Researcher: A tryptophan sits in a loop of the target, thiamine-phosphate kinase from Actinomycetes, near a helical patch of aromatic and charged side chains. A 91-residue minibinder is modelled against this site.

Target: MAELSESQLLERIFPRLHYGQEHNPSLILGPGDDAAIVAAPDGRTVLSIDTQVVDQDFRLEWNNGYRTTGYDVGWKAAAQNLSDINAMGARATSLVVSLTMPPETRVAWVEDFADGISAGIRELGAPDCAVAGGDLGRGRELAVSVAILGTLDGKAA

Starting binder: MKRFKRRGRLAGMYSRGRLPMIWITLTGISEEEAEELAEELREDLVEELKEYSDIDKDDVEVIRTGSNKLNVEIAFDLEKLPIEKVRRLLR

Modelled complex:
Amino acid sequence: MAELSESQLLERIFPRLHYGQEHNPSLILGPGDDAAIVAAPDGRTVLSIDTQVVDQDFRLEWNNGYRTTGYDVGWKAAAQNLSDINAMGARATSLVVSLTMPPETRVAWVEDFADGISAGIRELGAPDCAVAGGDLGRGRELAVSVAILGTLDGKAA
Amino acid sequence: MKRFKRRGRLAGMYSRGRLPMIWITLTGISEEEAEELAEELREDLVEELKEYSDIDKDDVEVIRTGSNKLNVEIAFDLEKLPIEKVRRLLR
């Protein structure tokens, strides 16, 4: 972690997030710019955000000796946000990820986190959900925020 | 739920444990219920699941997230965990 700038780390992670921008009809401008542009096909956007902080919303080191991996955290983050969109009867179209982490966090952990996001999207049946962007920050505590967008495709709320 | 392909860390310290974590989010729970019920739910889940496995309280966490949600997290061997029973208990 300390060996890479935020930009260098993002370059390692973007391929693992498996952006759907080339096959996602709602994603007009994908990651790699100051912002993404996402279409609202029926003029409405379903929007949700969840934040998870280590030792408040999840445990890294369990009393049984299990250590939560980056993959676990990423998969959980995707699952929780997709569940919120699904609960509204919407189809998820994009999400953005904010990860704040201690400086000593290993690059491999962050790579596993990206794999967890991608796997969660795929395994939970949200193939139209693109990872439209993200931000990496430094902080004392590990924290993950995911904002997710969806569409009702013209259906009543 | 379909996390059996996960490469959980081989916990060389635990002969049973190379466990992927399972997360189930329960919603529609009031903030007051969430604060009061998390430990009780954890204990109840372990008690129900002990009939089917050697699961223990240390393998299960129930954590309030947000104002009206509980996360149930289980770090246990997926081959021994009766996932259908867990799902029925939690809806």
């Amino acid at each position: 972690m300390a060996e890479l700038s935020e930009s260098q780390l993002l370059e390692r992670i973007f391929p693992r997030l498996h952006y759907g921008q080339e096959h996602n009809p709602s994603l007009i401008l994908g990651p790699g710019d100051d912002a993404a542009i996402v279409a609202a096909p029926d003029g409405r956007t379903v929007l949700s955000i969840d934040t998870q902080v280590v030792d408040q919303d999840f445990r890294l080191e369990w009393n049984n000796g299990y250590r939560t991996t980056g993959y676990d955290v990423g998969w959980k983050a995707a699952a929780q946000n997709l569940s919120d969109i699904n609960a509204m009867g919407a189809r998820a179209t994009s999400l953005v990820v904010s990860l704040t982490m201690p400086p000593e966090t290993r690059v491999a952990w962050v790579e596993d986190f990206a794999d967890g996001i991608s796997a969660g999207i795929r395994e939970l049946g949200a193939p139209d959900c693109a990872v439209a962007g993200g931000d990496l920050g430094r902080g004392r505590e590990l924290a993950v925020s995911v904002a997710i967008l969806g569409t009702l495709d013209g259906k009543a709320a | 739920m379909k996390r059996f392909k996960r490469r959980g860390r081989l916990a060389g310290m635990y002969s049973r444990g190379r466990l992927p974590m399972i997360w189930i989010t329960l919603t529609g729970i009031s903030e007051e219920e969430a604060e009061e019920l998390a430990e009780e739910l954890r204990e109840d889940l372990v008690e129900e699941l002990k009939e089917y496995s050697d699961i223990d309280k240390d393998d299960v966490e129930v954590i309030r997230t947000g104002s009206n949600k509980l996360n149930v997290e289980i770090a246990f061997d997926l081959e021994k965990l009766p996932i259908e029973k867990v799902r029925r208990l939690l809806r």

What kind of evidence do we have?

Modeller: Structures and outcomes alike are computed, not measured, and each effect comes from comparing predicted interfaces. Every trial is judged against the parent, the best design up to that point.

Researcher: What does p.Ala75Ser do in the binder's fourth strand?

Modeller: Binder Ala75 rests against that tryptophan, target Trp62, and against Tyr66, while its backbone hydrogen-bonds to target Asn64. The serine variant is predicted to bind more weakly. It has no reliable pose, so I can only infer that a hydroxyl suits these aromatic neighbours poorly.

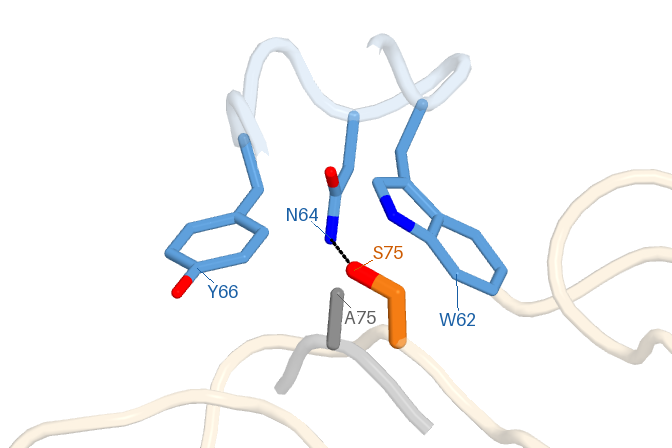
Binder p.Ala75Ser beside target Trp62, Asn64 and Tyr66, with the old side chain gray, the new one orange and target residues blue. The close-ups each come from a single predicted structure, whose polar contacts are dashed; the text follows the consensus of the predictions, so the two can differ.

Researcher: And p.Lys69Phe, on the same strand?

Modeller: Binder Lys69 forms salt bridges with target Asp50 and Asp84. Predicted binding is about unchanged, so lysine stays. The binder takes a different pose, with phenylalanine against target Leu82, Ser83, Asn86 and Leu124. That packing may offset the lost charge pairing.

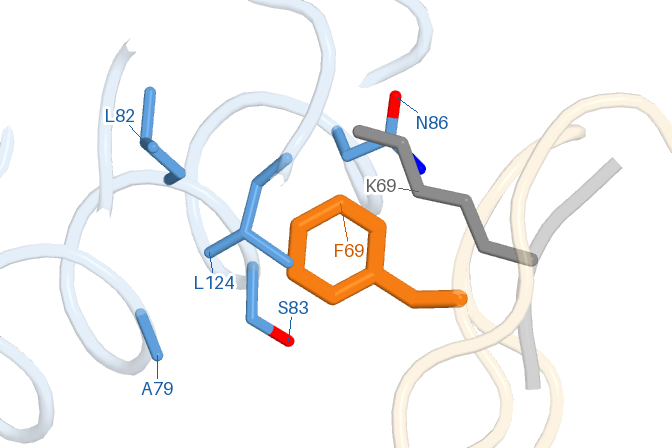
Binder p.Lys69Phe near target Leu82, Ser83, Asn86 and Leu124, with the old binder laid onto the new pose.

Researcher: What about p.Arg9Met, in the first strand?

Modeller: Binder Arg9 has no consistent contact with the target. The substitution is predicted to destabilize the complex. The variant cannot be placed with confidence, and the contacts offer no explanation.

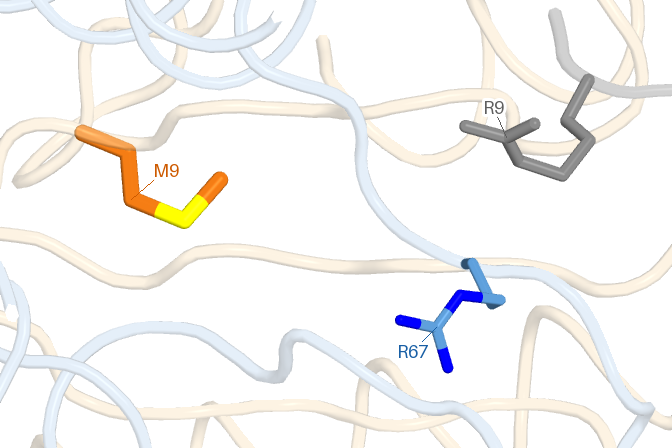
Binder p.Arg9Met near target Arg67, with the variant laid onto the earlier design's pose.

Researcher: How does p.Trp23Tyr fare in the second strand?

Modeller: Binder Trp23 lies against Trp75 and Lys76 in a target helix. The predicted effect is neutral, and the parent stands. Tyrosine touches the same residues, so a smaller ring seems able to cover this surface.

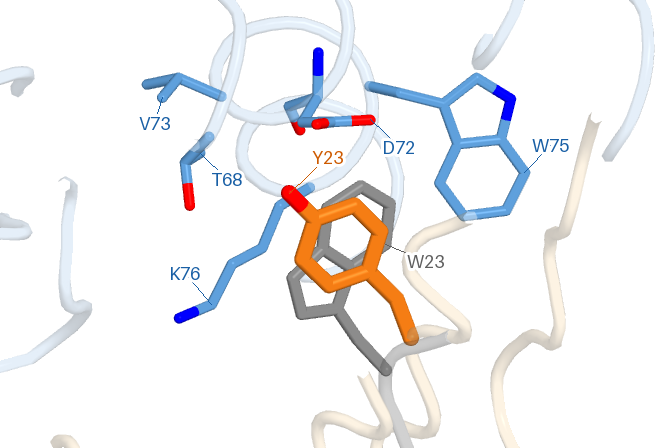
Binder p.Trp23Tyr with target Asp72, Trp75 and Lys76.

Researcher: Back at binder position 9, what does p.Arg9Ala give?

Modeller: The arginine being replaced has no regular partner on the target. Predicted binding hardly moves, and the substitution is not kept. Alanine makes no lasting contact either. This suggests that losing the charge does not by itself account for the methionine result.

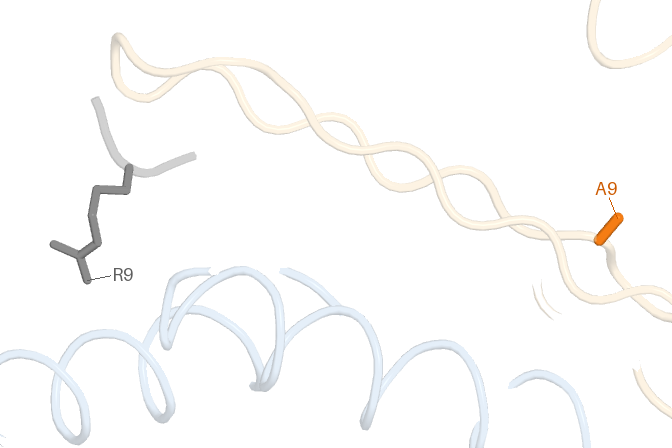
Binder p.Arg9Ala, with the old binder laid onto the new pose and no target residue close enough to draw.

Researcher: What happens with p.Pro20Ile, in the second strand?

Modeller: Binder Pro20 makes no persistent contact with the target. The variant is predicted to bind much more tightly and becomes the parent. Isoleucine has no steady partner either, but the pose shifts and hydrogen bonds appear elsewhere: binder Trp23 to target Gln80, the backbone of binder Asp58 to target Arg59, and binder Lys69 to the backbone of target Ser83. Proline lacks the amide hydrogen used in strand pairing, whereas isoleucine favors strands, so a more regular sheet may present its binding face better.

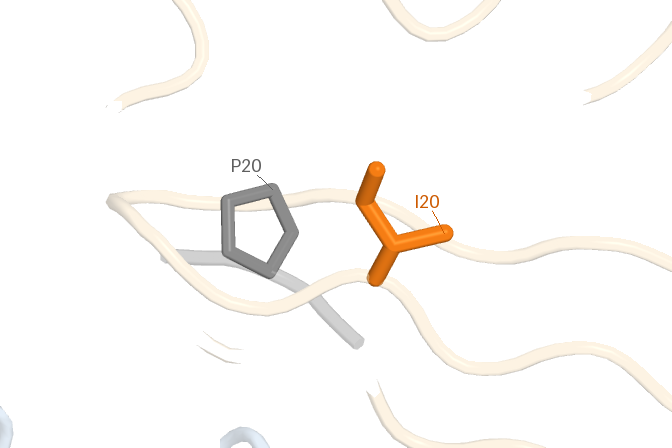
Binder p.Pro20Ile, with the old binder laid onto the new pose and no target residue within drawing range.

Researcher: What about the pair p.Tyr14Met/p.Ala75Asn?

Modeller: Binder Tyr14, in the first strand, lies against target Tyr71, Asp72 and Trp75 and hydrogen-bonds to Asp72. Binder Ala75 still meets target Trp62, Tyr66 and Asn64. Together the substitutions are predicted to weaken binding. Methionine touches target Trp75 and Leu124 but cannot replace the hydroxyl's bond, while asparagine retains alanine's contacts. Binder Asn71 gains a hydrogen bond to target Gln80, but binder Leu19 leaves target Trp62 and Tyr66, and binder Trp23 leaves target Trp75. The lost aromatic packing may matter, though neither substitution can be blamed alone.

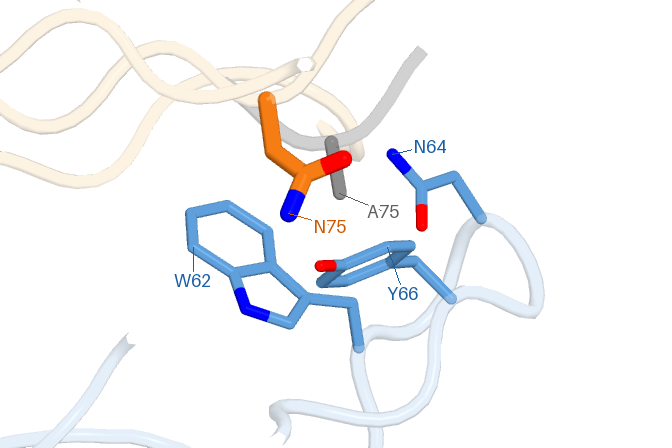
Binder p.Ala75Asn beside target Trp62, Asn64 and Tyr66.

Researcher: And p.Ala75Gln by itself?

Modeller: The binder's alanine has the same aromatic neighbours and backbone bond to target Asn64. Here the predicted effect is negative. Glutamine still touches target Trp62 and Tyr66 and hydrogen-bonds to Asn64, but binder Lys69 loses its bond to the backbone of target Ser83. Taken with serine and asparagine, this suggests that polar side chains are a poor match for the spot.

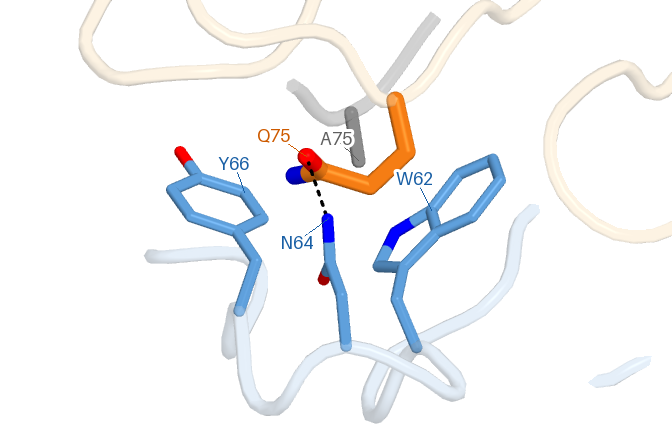
Binder p.Ala75Gln among target Trp62, Asn64 and Tyr66.

Researcher: What does p.Lys69Arg do?

Modeller: In this parent, binder Lys69 hydrogen-bonds to the side chain and backbone of target Ser83 and pairs with target Asp84. Arginine is predicted to stabilize the complex and is carried forward. It keeps the salt bridge and a hydrogen bond to Ser83, though not the backbone one, and binder Leu19 loses contact with target Trp62. Its broad guanidinium group may engage the serine and aspartate with better geometry, but the contacts alone do not explain the gain.

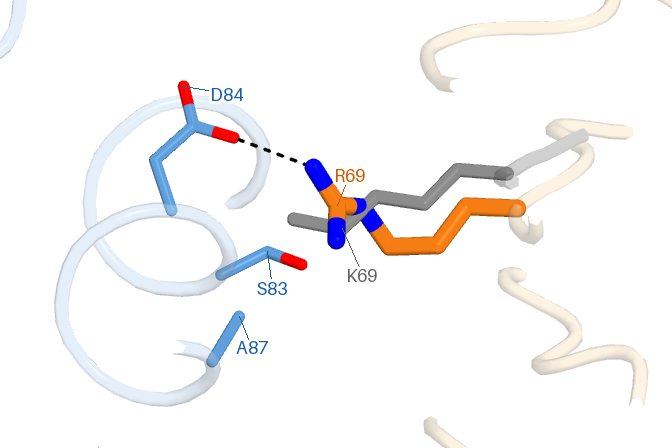
Binder p.Lys69Arg with target Ser83, Asp84 and Ala87.

Researcher: How about p.Glu61Asp/p.Ala75Val?

Modeller: Binder Glu61, in the third strand, lies against target Arg59 and Trp62 and forms a salt bridge with the arginine. Binder Ala75 touches target Trp62 and Tyr66, with its backbone bonded to Asn64. This variant is predicted to bind more tightly, so both substitutions enter the parent. Aspartate preserves the salt bridge and the Trp62 contact, and valine keeps all of alanine's partners, while binder Met21 moves off target Asp72. A compact, nonpolar valine may fit the rings more snugly, or the shorter acid may hold the arginine better. Their contributions cannot be separated.

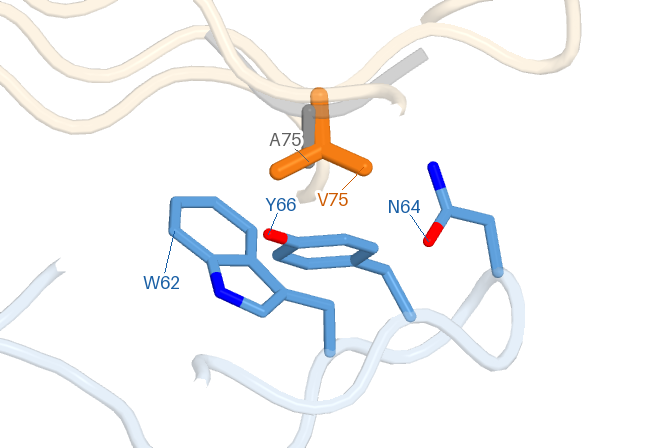
Binder p.Ala75Val next to target Trp62, Asn64 and Tyr66.

Researcher: What is the result of p.Arg16Pro, in the first strand?

Modeller: Binder Arg16 leans on target Tyr71. The substitution is predicted to weaken binding greatly. Proline still touches Tyr71, and binder Leu19, Met21 and Asp58 gain packing on target Trp62, Asp72 and Asn63 respectively. However, binder Tyr14 loses both its packing and its hydrogen bond with target Asp72, and binder Arg18 loses its bond to the backbone of target Asn64. Proline probably distorts the strand and displaces these neighbours.

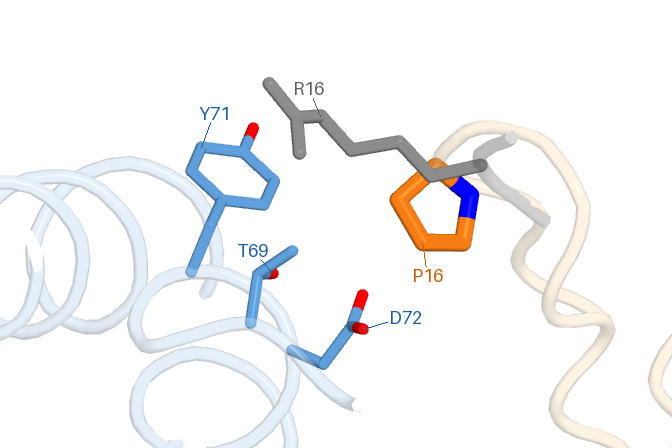
Binder p.Arg16Pro near target Thr69, Tyr71 and Asp72.

Researcher: And p.Ile63Tyr, in the third strand?

Modeller: Binder Ile63 touches target Asp57. Predicted binding stays much the same, and isoleucine remains. Tyrosine spreads over target Gln56, Asp57 and Phe58, so covering more of this loop apparently brings no net benefit.

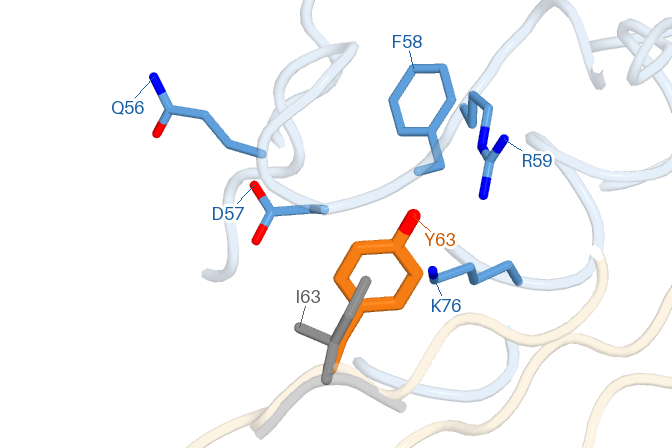
Binder p.Ile63Tyr beside target Gln56, Asp57 and Phe58.

Researcher: What does p.Leu19Val change?

Modeller: Binder Leu19, in the second strand, spans target Tyr66 and Asp72. With valine, the binder is predicted to bind far more weakly. The Tyr66 contact survives, but neither this residue nor binder Tyr14 now packs against target Asp72. Valine is probably too short to bridge the target's loop and helix.

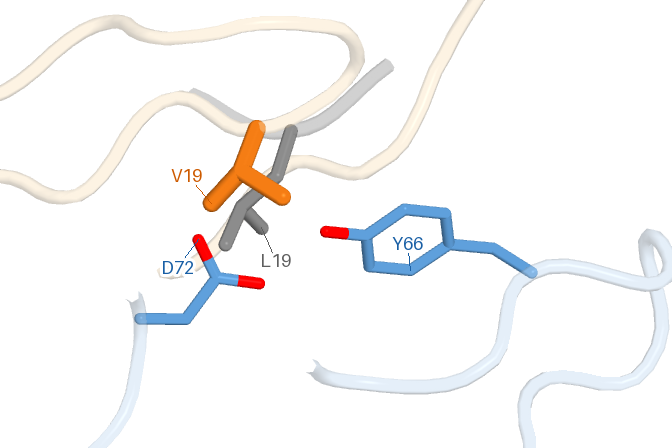
Binder p.Leu19Val with target Tyr66 and Asp72.

Researcher: What about p.Val60Tyr, in the third strand?

Modeller: Binder Val60 only grazes target Arg59 and Trp62. The predicted effect is strongly negative. Tyrosine's own contact is just as slight, but its surroundings rearrange. The backbone of binder Lys57 bonds to target Asn64, and binder Asp59 gains a salt bridge with target Arg59 and packing on Trp62. Meanwhile, binder Arg18 loses its hydrogen bonds to target Asn64, and binder Asp58 its backbone bond to target Arg59. The rigid ring may push the adjoining binder loop into a less favorable arrangement.

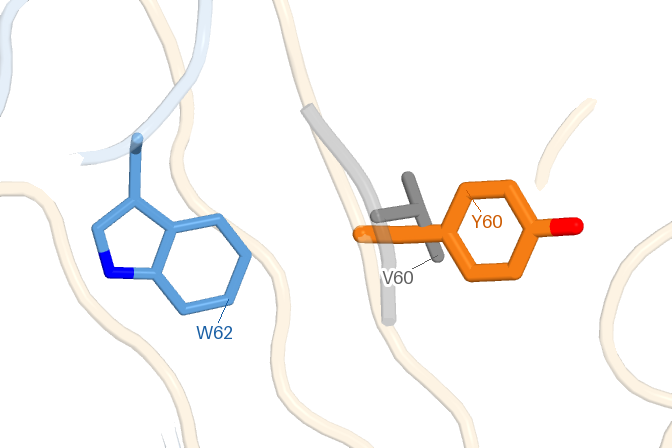
Binder p.Val60Tyr near target Trp62.

Researcher: And p.Val60Met, at the same position?

Modeller: Again the binder's valine merely brushes target Arg59 and Trp62. No real change in binding is predicted, so valine stays. Methionine makes the same faint contacts, and its flexible chain can perhaps settle where a ring cannot.

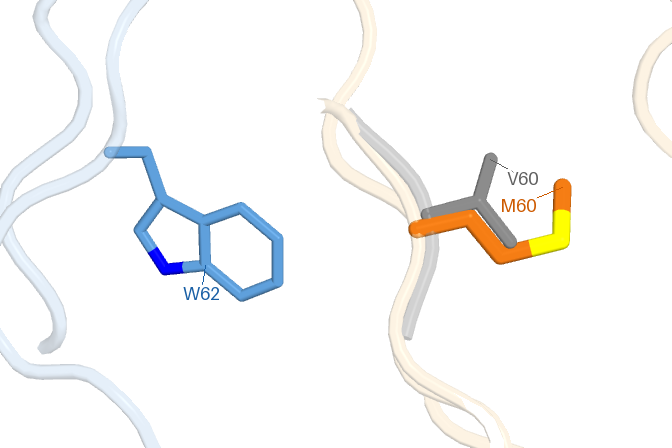
Binder p.Val60Met near target Trp62.

Researcher: How does p.Trp23Ile compare?

Modeller: Binder Trp23 now covers target Trp75, Lys76 and Ala79 and hydrogen-bonds to Gln80. The variant is predicted to bind about as tightly, and the parent is retained. Isoleucine packs against target Trp75, Ala79 and Gln80. Binder Met21 gains contact with target Asp72 and Trp75, and binder Arg69 pairs with target Asp50. Hydrogen bonds are lost from binder Arg18, Arg69 and Asn71 to target Asn64, Ser83 and Lys76 respectively. The exchanges seem to balance, suggesting that this position needs hydrophobic cover more than a particular ring.

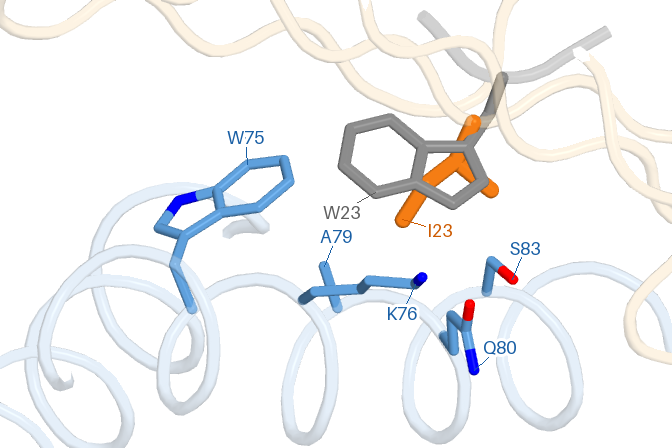
Binder p.Trp23Ile against target Trp75, Lys76, Ala79 and Gln80.

Researcher: What happens with p.Arg18Thr, in a binder loop?

Modeller: Binder Arg18 hydrogen-bonds to the backbone and side chain of target Asn64 and lies along Tyr66. Threonine is predicted to destabilize the complex. It keeps a bond to Asn64 but loses the backbone bond and the Tyr66 packing. Binder Leu19 regains target Trp62, yet binder Asp59 and Val75 both lose their hydrogen bonds to target Asn64. Arginine's reach probably helps hold this whole network together.

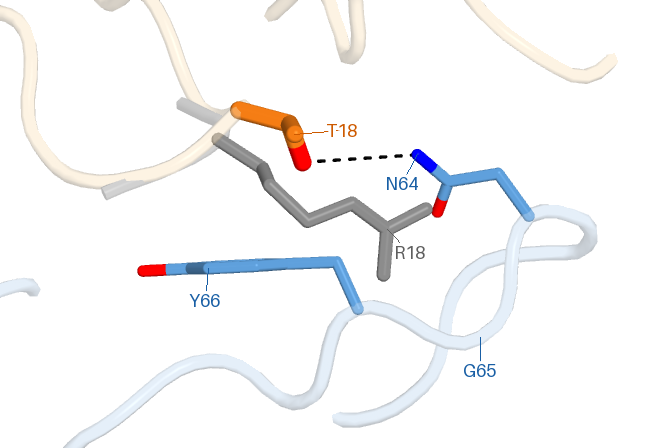
Binder p.Arg18Thr beside target Asn64, Gly65 and Tyr66.

Researcher: Which design comes out best overall?

Modeller: The one carrying p.Pro20Ile/p.Glu61Asp/p.Lys69Arg/p.Ala75Val. It is predicted to bind much more tightly than the starting design, and its interface is modelled with confidence.

Final binder: MKRFKRRGRLAGMYSRGRLIMIWITLTGISEEEAEELAEELREDLVEELKEYSDIDKDDVDVIRTGSNRLNVEIVFDLEKLPIEKVRRLLR

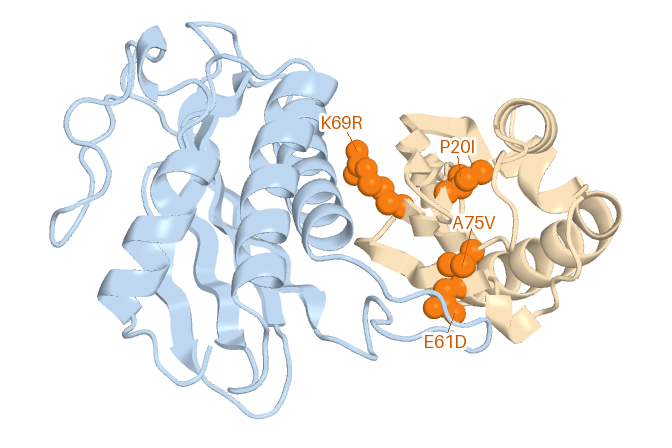
The whole final complex, with the target pale blue, the binder pale orange and side chains that differ from the start as orange spheres.

Researcher: So what does this target want from a binder?

Modeller: At the target loop bearing Trp62, Asn64 and Tyr66, the predictions favor a small nonpolar side chain at binder position 75 and a long hydrogen-bond donor, arginine, at 18. An acid at 61 pairs with target Arg59, although aspartate's advantage appears only together with Val75. Binder Asp58 and Asp59 add hydrogen bonds along this loop.

On the helical side, they favor leucine's reach at binder position 19, hydrophobic cover at 23, and arginine at 69 by target Ser83 and Asp84. Binder Tyr14 against target Asp72 looks worth keeping, though it is never changed alone, and binder Glu73 pairs with target Lys76 while touching Trp62. Behind these contacts, a strand-friendly residue at binder position 20 gives a large predicted gain.

In the binder, the predictions argue against proline at 16 or 20, polar side chains at 75, shortening 18 or 19, tyrosine at 60 and, for unclear reasons, methionine at 9. A larger ring at 63 brings no predicted reward.